# Stepwise edits to a nanobody designed against VacJ

The target was VacJ from Lewinellaceae.

Target sequence: MDIFDINRYALILTPSTALLKWAISEQPELGEDIDLDDTADLATVFLLPDFAEMEEAEDWVEAHYATLLENLLEEWIADDNLWPDRFEYSHFEKYADYTLSNIVIDTVDASYDEEESD

Starting nanobody, numbered sequentially along the chain: EVQLLESGGGEVQPGGSLRLSCAASGFTVRDYYMHWYRQAPGKQREWVSTIGRFGAIAYAESVKGRFTISRDNAKNTLYLQMSSLRAEDTAVYYCARSLGLYSPDPVWGQGTLVTVKP

This is the structural model for those sequences.
């Protein structure tokens, strides 16, 4: 297995418990397949730009929170009449959990110009 | 090749019911947002309903309580159960696939005609 460090940050975005409870309140049958104590299968991974430091990745999230929140709401609150009229960072804090990682390894070589970083 | 094939359209009296099907090939319906749209003669294509990847559902106000969207991931098929049909429901109904609610390039089916006799 070849290992390719792709010099990107990974953002792992997960719906918060508050968002999932809201989704279930609107559509109770969603609760049949959701374990509020184990939400790892509900995450989306975003590949972010290459940043020199973690603080720059955090700044990127803060600058783009509205787009990230829209992505979560599209998944869980499909009726956009229910969305906040204006997105604010406090909405993102309530409805999103995220993790950043600065080591991203791609094990598939077929689609890249190869730069090896062992 | 990606294809969507609608079926189940026909003539029905007011108050009647129909079940539309959309058989998908070349992709897995669970991985995408799946939609129904409709287009009445002389009108623009109108959104009817969406089911997201995790099962969140939305309906246009004009069909809430009368139409039910669903999917069968084992058969790779999207459904629209229509009940309490009205003359204004007469349209060609289209199945569509997209990556998100607002994705610019959905994949469309050929359509199936539903006629509700006055």

All structures and binding effects described here were computed, and none was tested by experiment.

## CDR2 and the target surface around W76

Step 1 made the edit A56G in the binder's CDR2, where the alanine rested against target W76. Predicted binding was much weaker than for the starting design, which remained the incumbent. The variant could not be placed reliably on the target. Glycine lacks the methyl group and makes a loop more flexible, and either effect may have contributed.

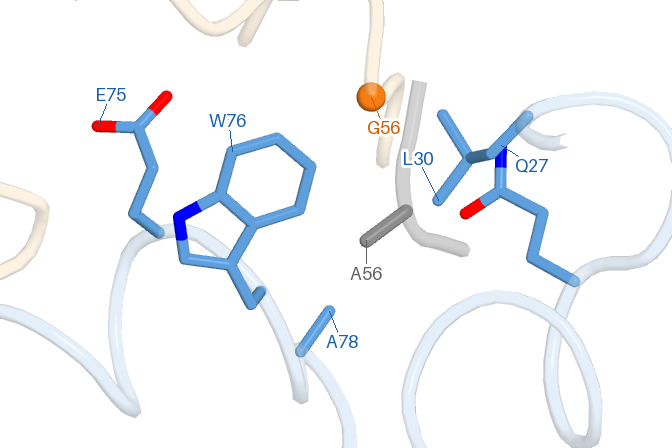
A56G near target Q27, L30, E75, W76 and A78, with the old side chain in gray, the new one in orange and target residues in blue. Each close-up shows one of several predicted models, with close polar atoms joined by dashes; the text follows the consensus of the predictions, so the two can differ.

In step 2, R53Y replaced a binder arginine that formed a salt bridge with target E75. The edit was expected to hurt greatly, and no dependable bound arrangement emerged. Tyrosine can donate a hydrogen bond but carries no positive charge, so the loss of the ion pair was a plausible cause.

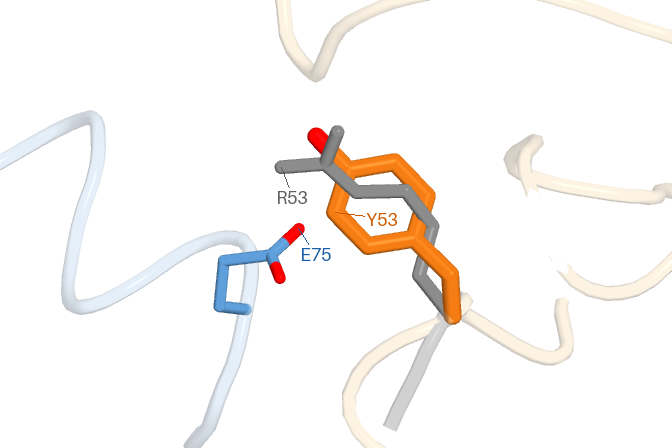
R53Y laid onto the incumbent's pose, beside target E75.

Step 3 introduced A58K at a binder alanine lying against target A78 and D79. The variant was expected to be a weaker binder. The lysine kept the contact with A78 and formed a salt bridge with target D80, but no longer lay against D79. An exposed ion pair may have been too little compensation for the close fit of a small residue.

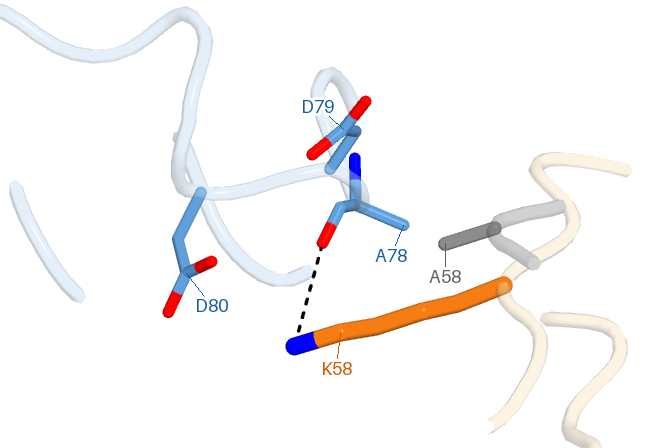
A58K with target A78, D79 and D80.

Step 4 applied F54E/G55S. Binder F54 had nestled against target L42, E75 and W76, while the G55 backbone hydrogen-bonded to target Q27. Predicted binding became far weaker, with no trustworthy placement of the nanobody. A glutamate would probably suit neither the nonpolar side chains nor the acid at this site, although the serine could have shared the blame.

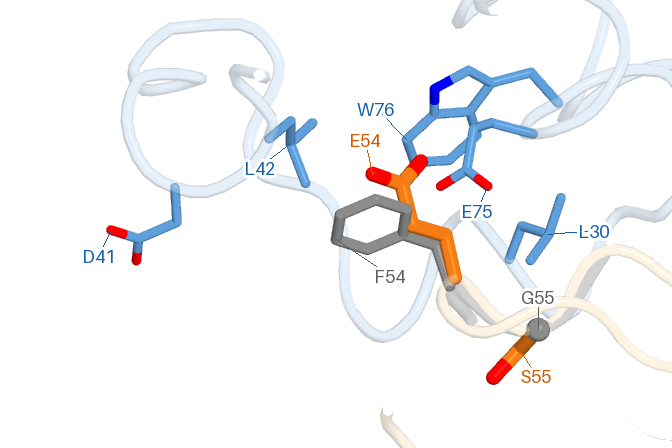
F54E/G55S laid onto the incumbent's pose, with target L30, D41, L42, E75 and W76.

In step 5, G55M/I57T changed binder residues whose backbones hydrogen-bonded to target Q27, which the I57 side chain also touched. The pair was expected to hurt. The backbone bonds survived, but threonine did not reproduce the packing against Q27. That loss, or the reduced backbone freedom at position 55, could have accounted for the result.

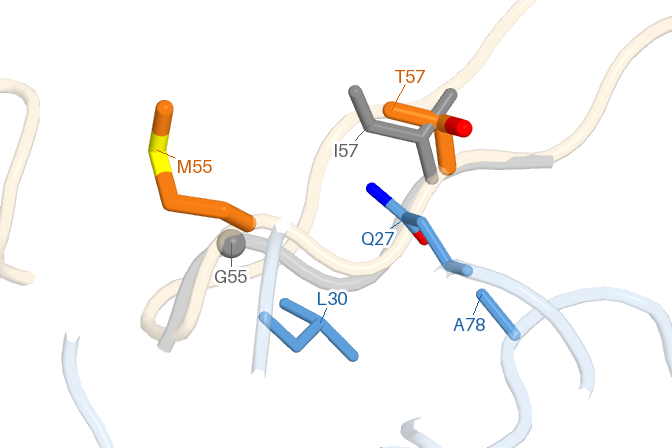
G55M/I57T with target Q27, L30 and A78.

Step 6 tested F54T/G55A, again altering the binder ring that covered target L42, E75 and W76 and the glycine bonded to target Q27. This variant was expected to be a much weaker binder, and its position on the target was uncertain. Threonine was probably too short to cover the same surface, but its effect could not be separated from that of the alanine.

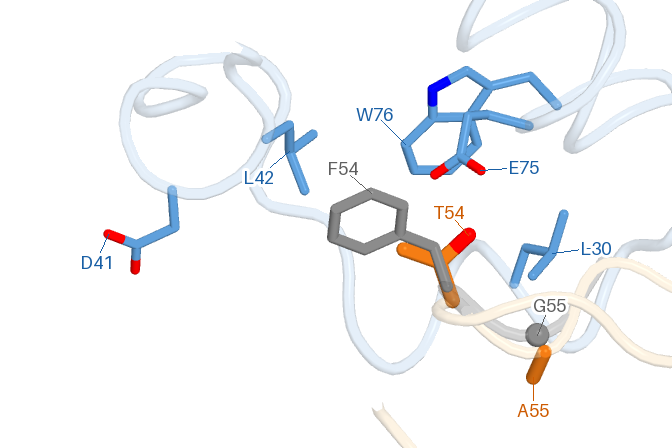
F54T/G55A laid onto the incumbent's pose, with target L30, D41, L42, E75 and W76.

## CDR1, CDR3 and position 54 along the acidic surface

Step 7 made Y33F/Y102R in the starting design. In the binder's CDR1, Y33 lay against target E74 and E75 and hydrogen-bonded to the side chain and backbone of E75. In CDR3, Y102 hydrogen-bonded to target D80. Predicted binding was stronger, and the variant became the incumbent. F33 kept the packing without the hydrogen bonds, while R102 formed salt bridges with target E70 and D80. A better charge match to this acidic surface was a reasonable explanation, but neither edit was tested alone.

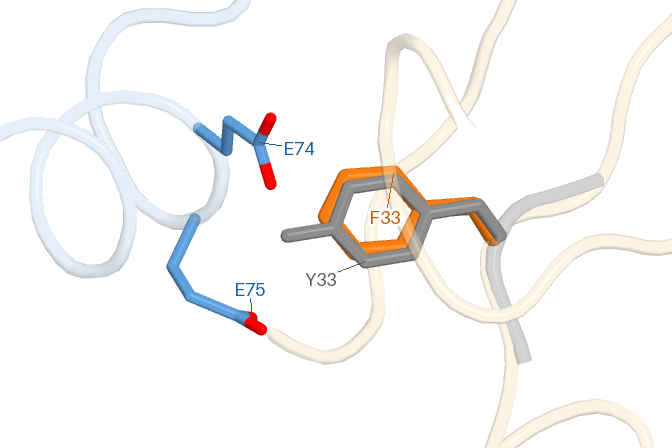
Y33F beside target E74 and E75.

In step 8, F54R/R102T replaced the binder phenylalanine on target L42, E75 and W76, along with the arginine paired with target E70 and D80. Predicted binding was essentially unchanged, so the incumbent was retained. R54 covered the same residues and added a hydrogen bond to the L42 backbone, whereas T102 only grazed target E70 and E74. The long arginine side chain apparently could stand in for the ring. Either the salt bridges at position 102 mattered little, or the edits offset each other.

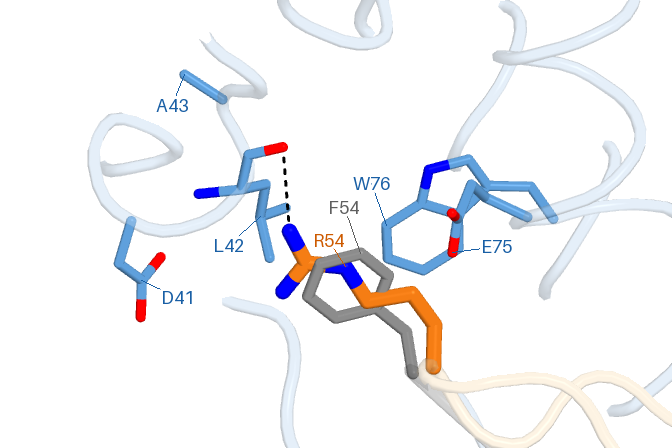
F54R among target D41, L42, A43, E75 and W76.

Step 9 examined F54S by itself, at the binder's contact with target L42, E75 and W76. The edit was expected to hurt severely, and the modeled complex was too uncertain to interpret. With no accompanying edit, the loss could be assigned to position 54, which seemed to need a side chain large enough to span this patch.

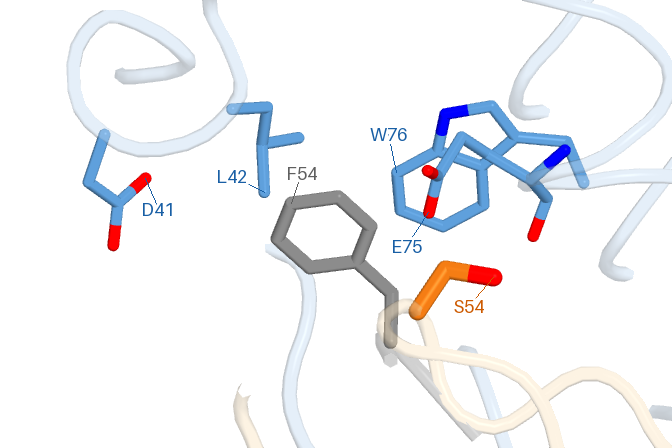
F54S laid onto the incumbent's pose, with target D41, L42, E75 and W76.

## CDR2 and CDR1 around target Q27 and E75

Step 10 repeated A56G, now in the Y33F/Y102R background, where the binder alanine still touched target W76. Predicted binding was weaker. This time a bound arrangement could be examined, and the glycine had lost the packing against W76, making only glancing contact with target Q27, L30, E75 and A78. Together with step 1, this suggested that the methyl group filled a small but useful space.

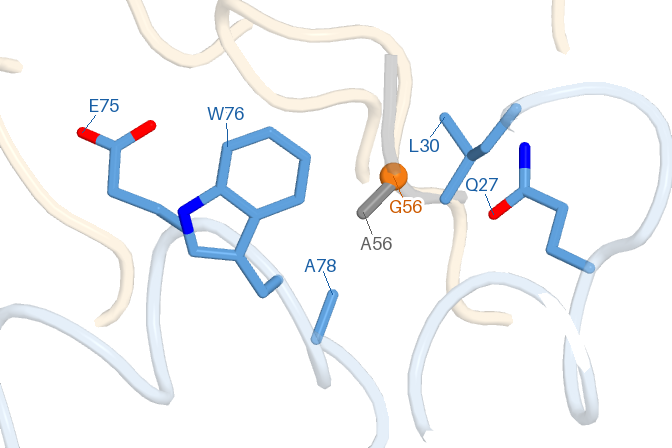
A56G with target Q27, L30, E75, W76 and A78.

In step 11, A56W/I57Q changed the same alanine beside target W76 and the binder isoleucine that met target Q27 through packing and a backbone hydrogen bond. The variant was expected to be a far weaker binder. The tryptophan contacted target L30, E75, W76 and A78 and hydrogen-bonded to the backbones of E74 and E75, and the binder's L101 backbone gained a bond to E74. However, Q57 kept only its backbone bond, binder G55 lost its bond to Q27, and binder A58 lost its packing against A78. The bulky ring may have displaced the loop, though the glutamine's share was unknown.

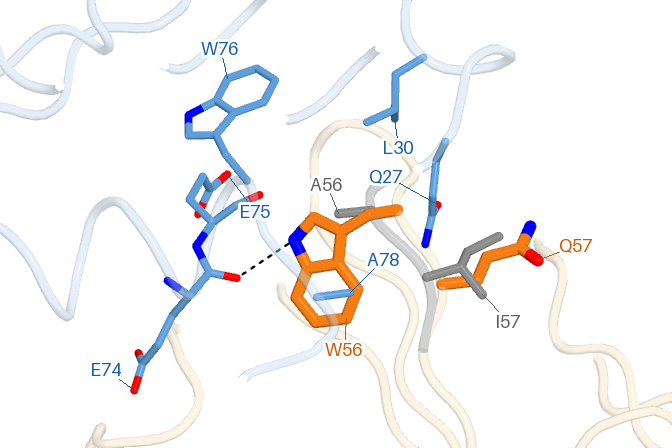
A56W/I57Q with target Q27, L30, E74, E75, W76 and A78.

Step 12 introduced R53L at the binder arginine paired with target E75. Much weaker binding was predicted, and the nanobody had no well-defined position on the target. An aliphatic replacement had thus fared like the aromatic one in step 2, consistent with a need for positive charge opposite E75.

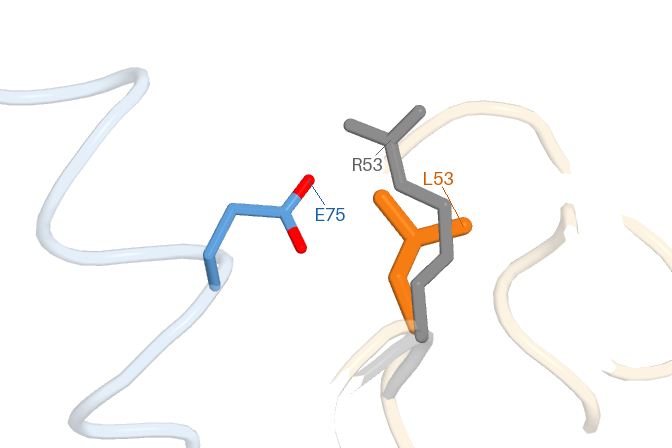
R53L laid onto the incumbent's pose, beside target E75.

Step 13 applied F33Y/F54R to the binder rings that lay against target E74 and E75 and against target L42, E75 and W76, respectively. The pair was expected to make little difference and was not carried forward. The restored tyrosine touched E74 and hydrogen-bonded to the E75 side chain and the backbones of E74 and E75. R54 preserved the phenylalanine's packing, bonded to the L42 backbone and formed a salt bridge with E75. These extra polar contacts may only have repaid the cost of removing water from the groups involved.

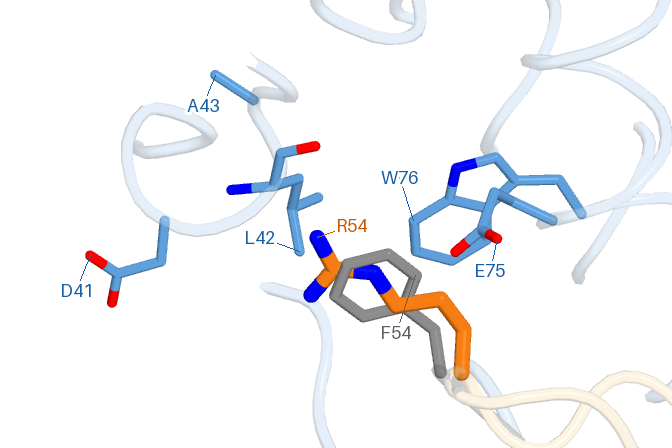
F54R with target D41, L42, A43, E75 and W76.

In step 14, G55P replaced the binder glycine whose backbone bonded to target Q27. The edit was expected to hurt. The bond persisted, and binder L101 even gained a backbone hydrogen bond to target E74 and packing against target A78, so the contacts did not explain the result. Proline may have strained a turn that favored glycine, an interpretation compatible with the earlier paired edits at this position.

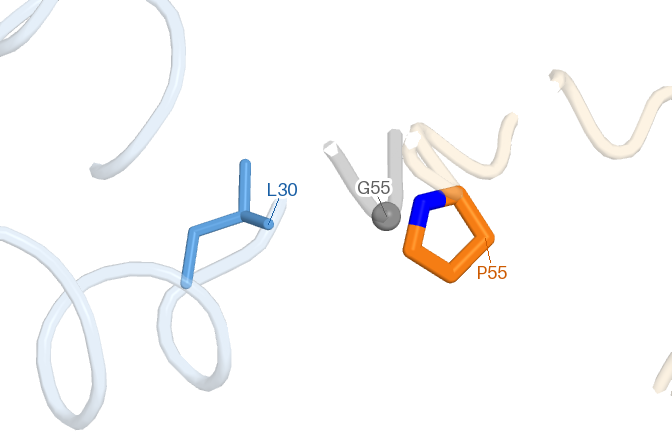
G55P near target L30.

## CDR3 and CDR2 on the helix bearing target E74

Step 15 made G100H in the binder's CDR3, where the glycine had only brushed target E74. The variant was expected to be a stronger binder and became the incumbent, now carrying Y33F/G100H/Y102R. The histidine lay against E74 and hydrogen-bonded to it. Next to it, binder L101 gained a backbone bond to E74 and contact with target A78. Because the same L101 contacts had appeared in step 14 without a net benefit, the histidine's own interactions were the likelier source of the gain.

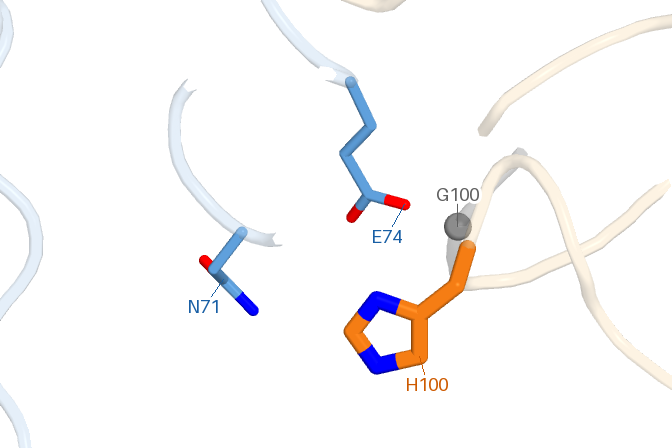
G100H with target N71 and E74.

Step 16 tested L99Y/R102K. Binder L99 made only marginal contact with target E74, while R102 in the new incumbent lay against target D80 and W83 and formed a salt bridge with D80. Predicted binding stayed about level, and the incumbent stood. Y99 remained at the fringe of E74, K102 kept the D80 interactions but not the W83 contact, and binder I57 regained packing against target Q27. Lysine appeared to be an adequate substitute, and the tyrosine seemed to find little to engage.

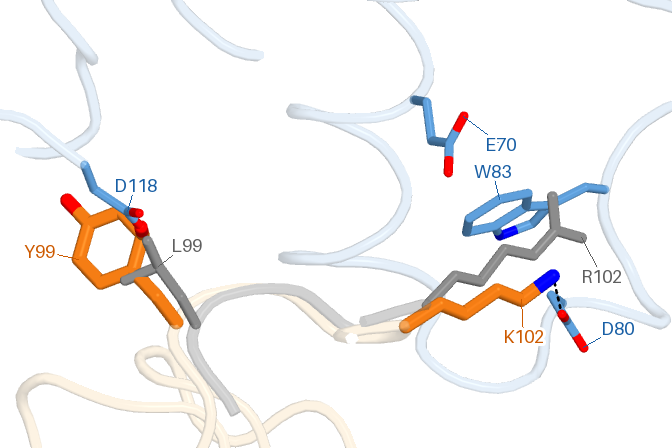
L99Y/R102K with target E70, D80, W83 and D118.

Step 17 tested F54R alone, replacing the binder ring on target L42, E75 and W76. The edit was expected neither to help nor to hurt appreciably, and F54 was kept. Arginine covered the same target residues, while binder R53 gained a salt bridge with target E74 and binder F33 lost its packing against E75. In agreement with steps 8 and 13, coverage of the patch seemed to matter more than aromatic character.

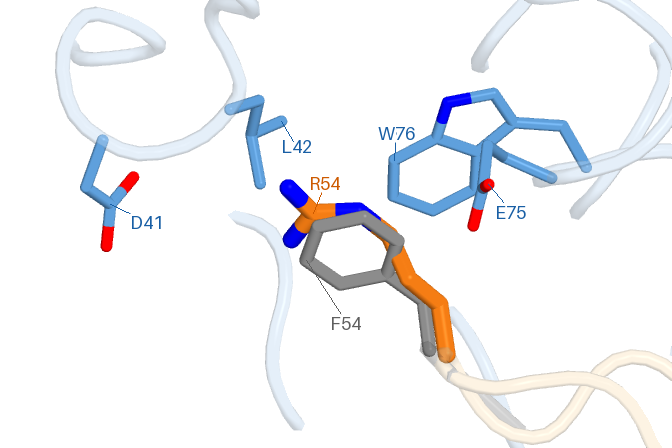
F54R beside target D41, L42, E75 and W76.

In step 18, F54D/I57W changed that same binder phenylalanine, still against target L42, E75 and W76, and the isoleucine whose backbone bonded to target Q27. Predicted binding was far weaker, and no credible complex was obtained. A short, negatively charged aspartate would be a poor match for a partly nonpolar site beside E75. The bulk of the tryptophan may also have contributed.

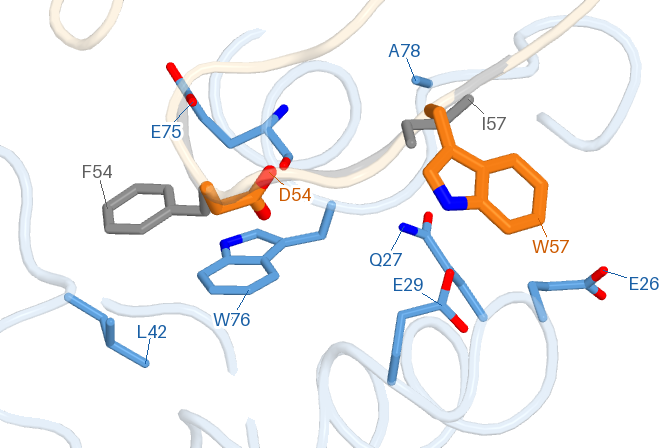
F54D/I57W laid onto the incumbent's pose, with target residues including Q27, L42, E75 and W76.

Step 19 applied L101R/R102E. Binder L101 sat against target E74, A78 and W83 with a backbone bond to E74, and R102 touched W83 and formed a salt bridge with target D80. The pair was expected to hurt. R101 still touched E74 and bonded to the A78 backbone, but lost the leucine's other interactions. E102 found no stable partner, and binder H100 no longer packed against E74. Lost nonpolar contact and repulsion from the target's acids were both plausible causes.

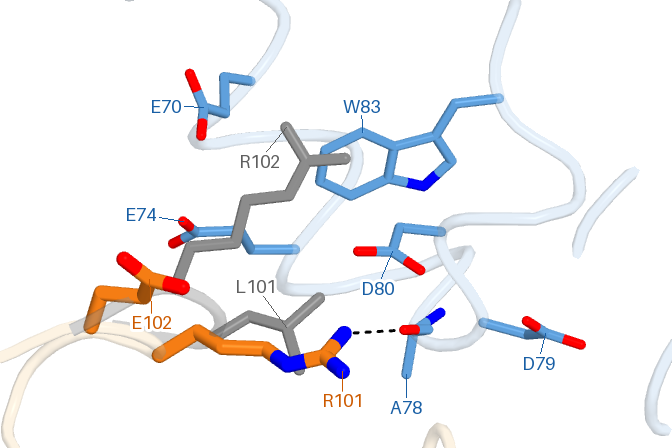
L101R/R102E with target E70, E74, A78, D79, D80 and W83.

## The interface as a whole

The best design was the incumbent from step 15, Y33F/G100H/Y102R. Its predicted binding was much stronger than that of the starting nanobody, and its interface was modeled with confidence.

Final sequence: EVQLLESGGGEVQPGGSLRLSCAASGFTVRDYFMHWYRQAPGKQREWVSTIGRFGAIAYAESVKGRFTISRDNAKNTLYLQMSSLRAEDTAVYYCARSLHLRSPDPVWGQGTLVTVKP

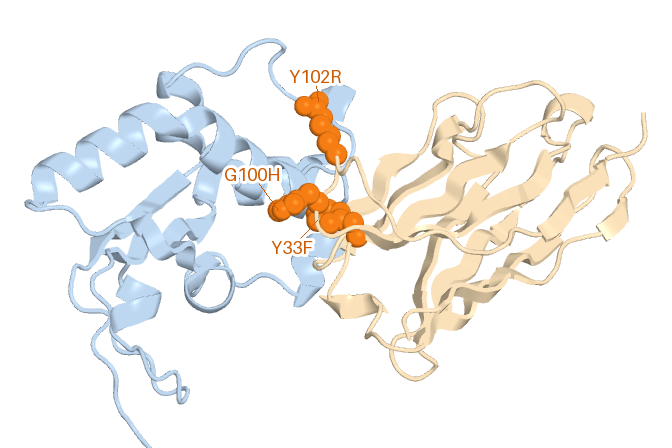
The final complex, with the target in pale blue, the binder in pale orange and the side chains that differ from the start as orange spheres.

The predictions favored a closely fitting CDR2. Binder position 53 called for arginine opposite target E75, and position 54 for a large side chain, phenylalanine or arginine, across target L42, E75 and W76. Small residues were preferred nearby, with glycine at 55, alanine at 56 against target W76, and alanine at 58 against target A78 and D79. The binder backbone at 55 and 57 held target Q27. Framework K64 paired with target D79, although its importance was not tested.

In CDR3, the predictions favored histidine at 100 against target E74, alongside a leucine at 101 that reached target A78 and W83. Arginine or lysine suited position 102 near target D80, though threonine was tolerated together with F54R. In CDR1, either phenylalanine or tyrosine appeared acceptable at 33.

The models argued against uncharged replacements at binder position 53, a small residue at 54, proline at 55, glycine at 56 and lysine at 58. On the less certain evidence of paired edits, they also disfavored acids at 54 or 102, a bulky ring at 56 and replacement of I57 or L101. Overall, they favored a binder that preserved the CDR2 fit and met the target's acidic surface with basic or hydrogen-bonding side chains from CDR3.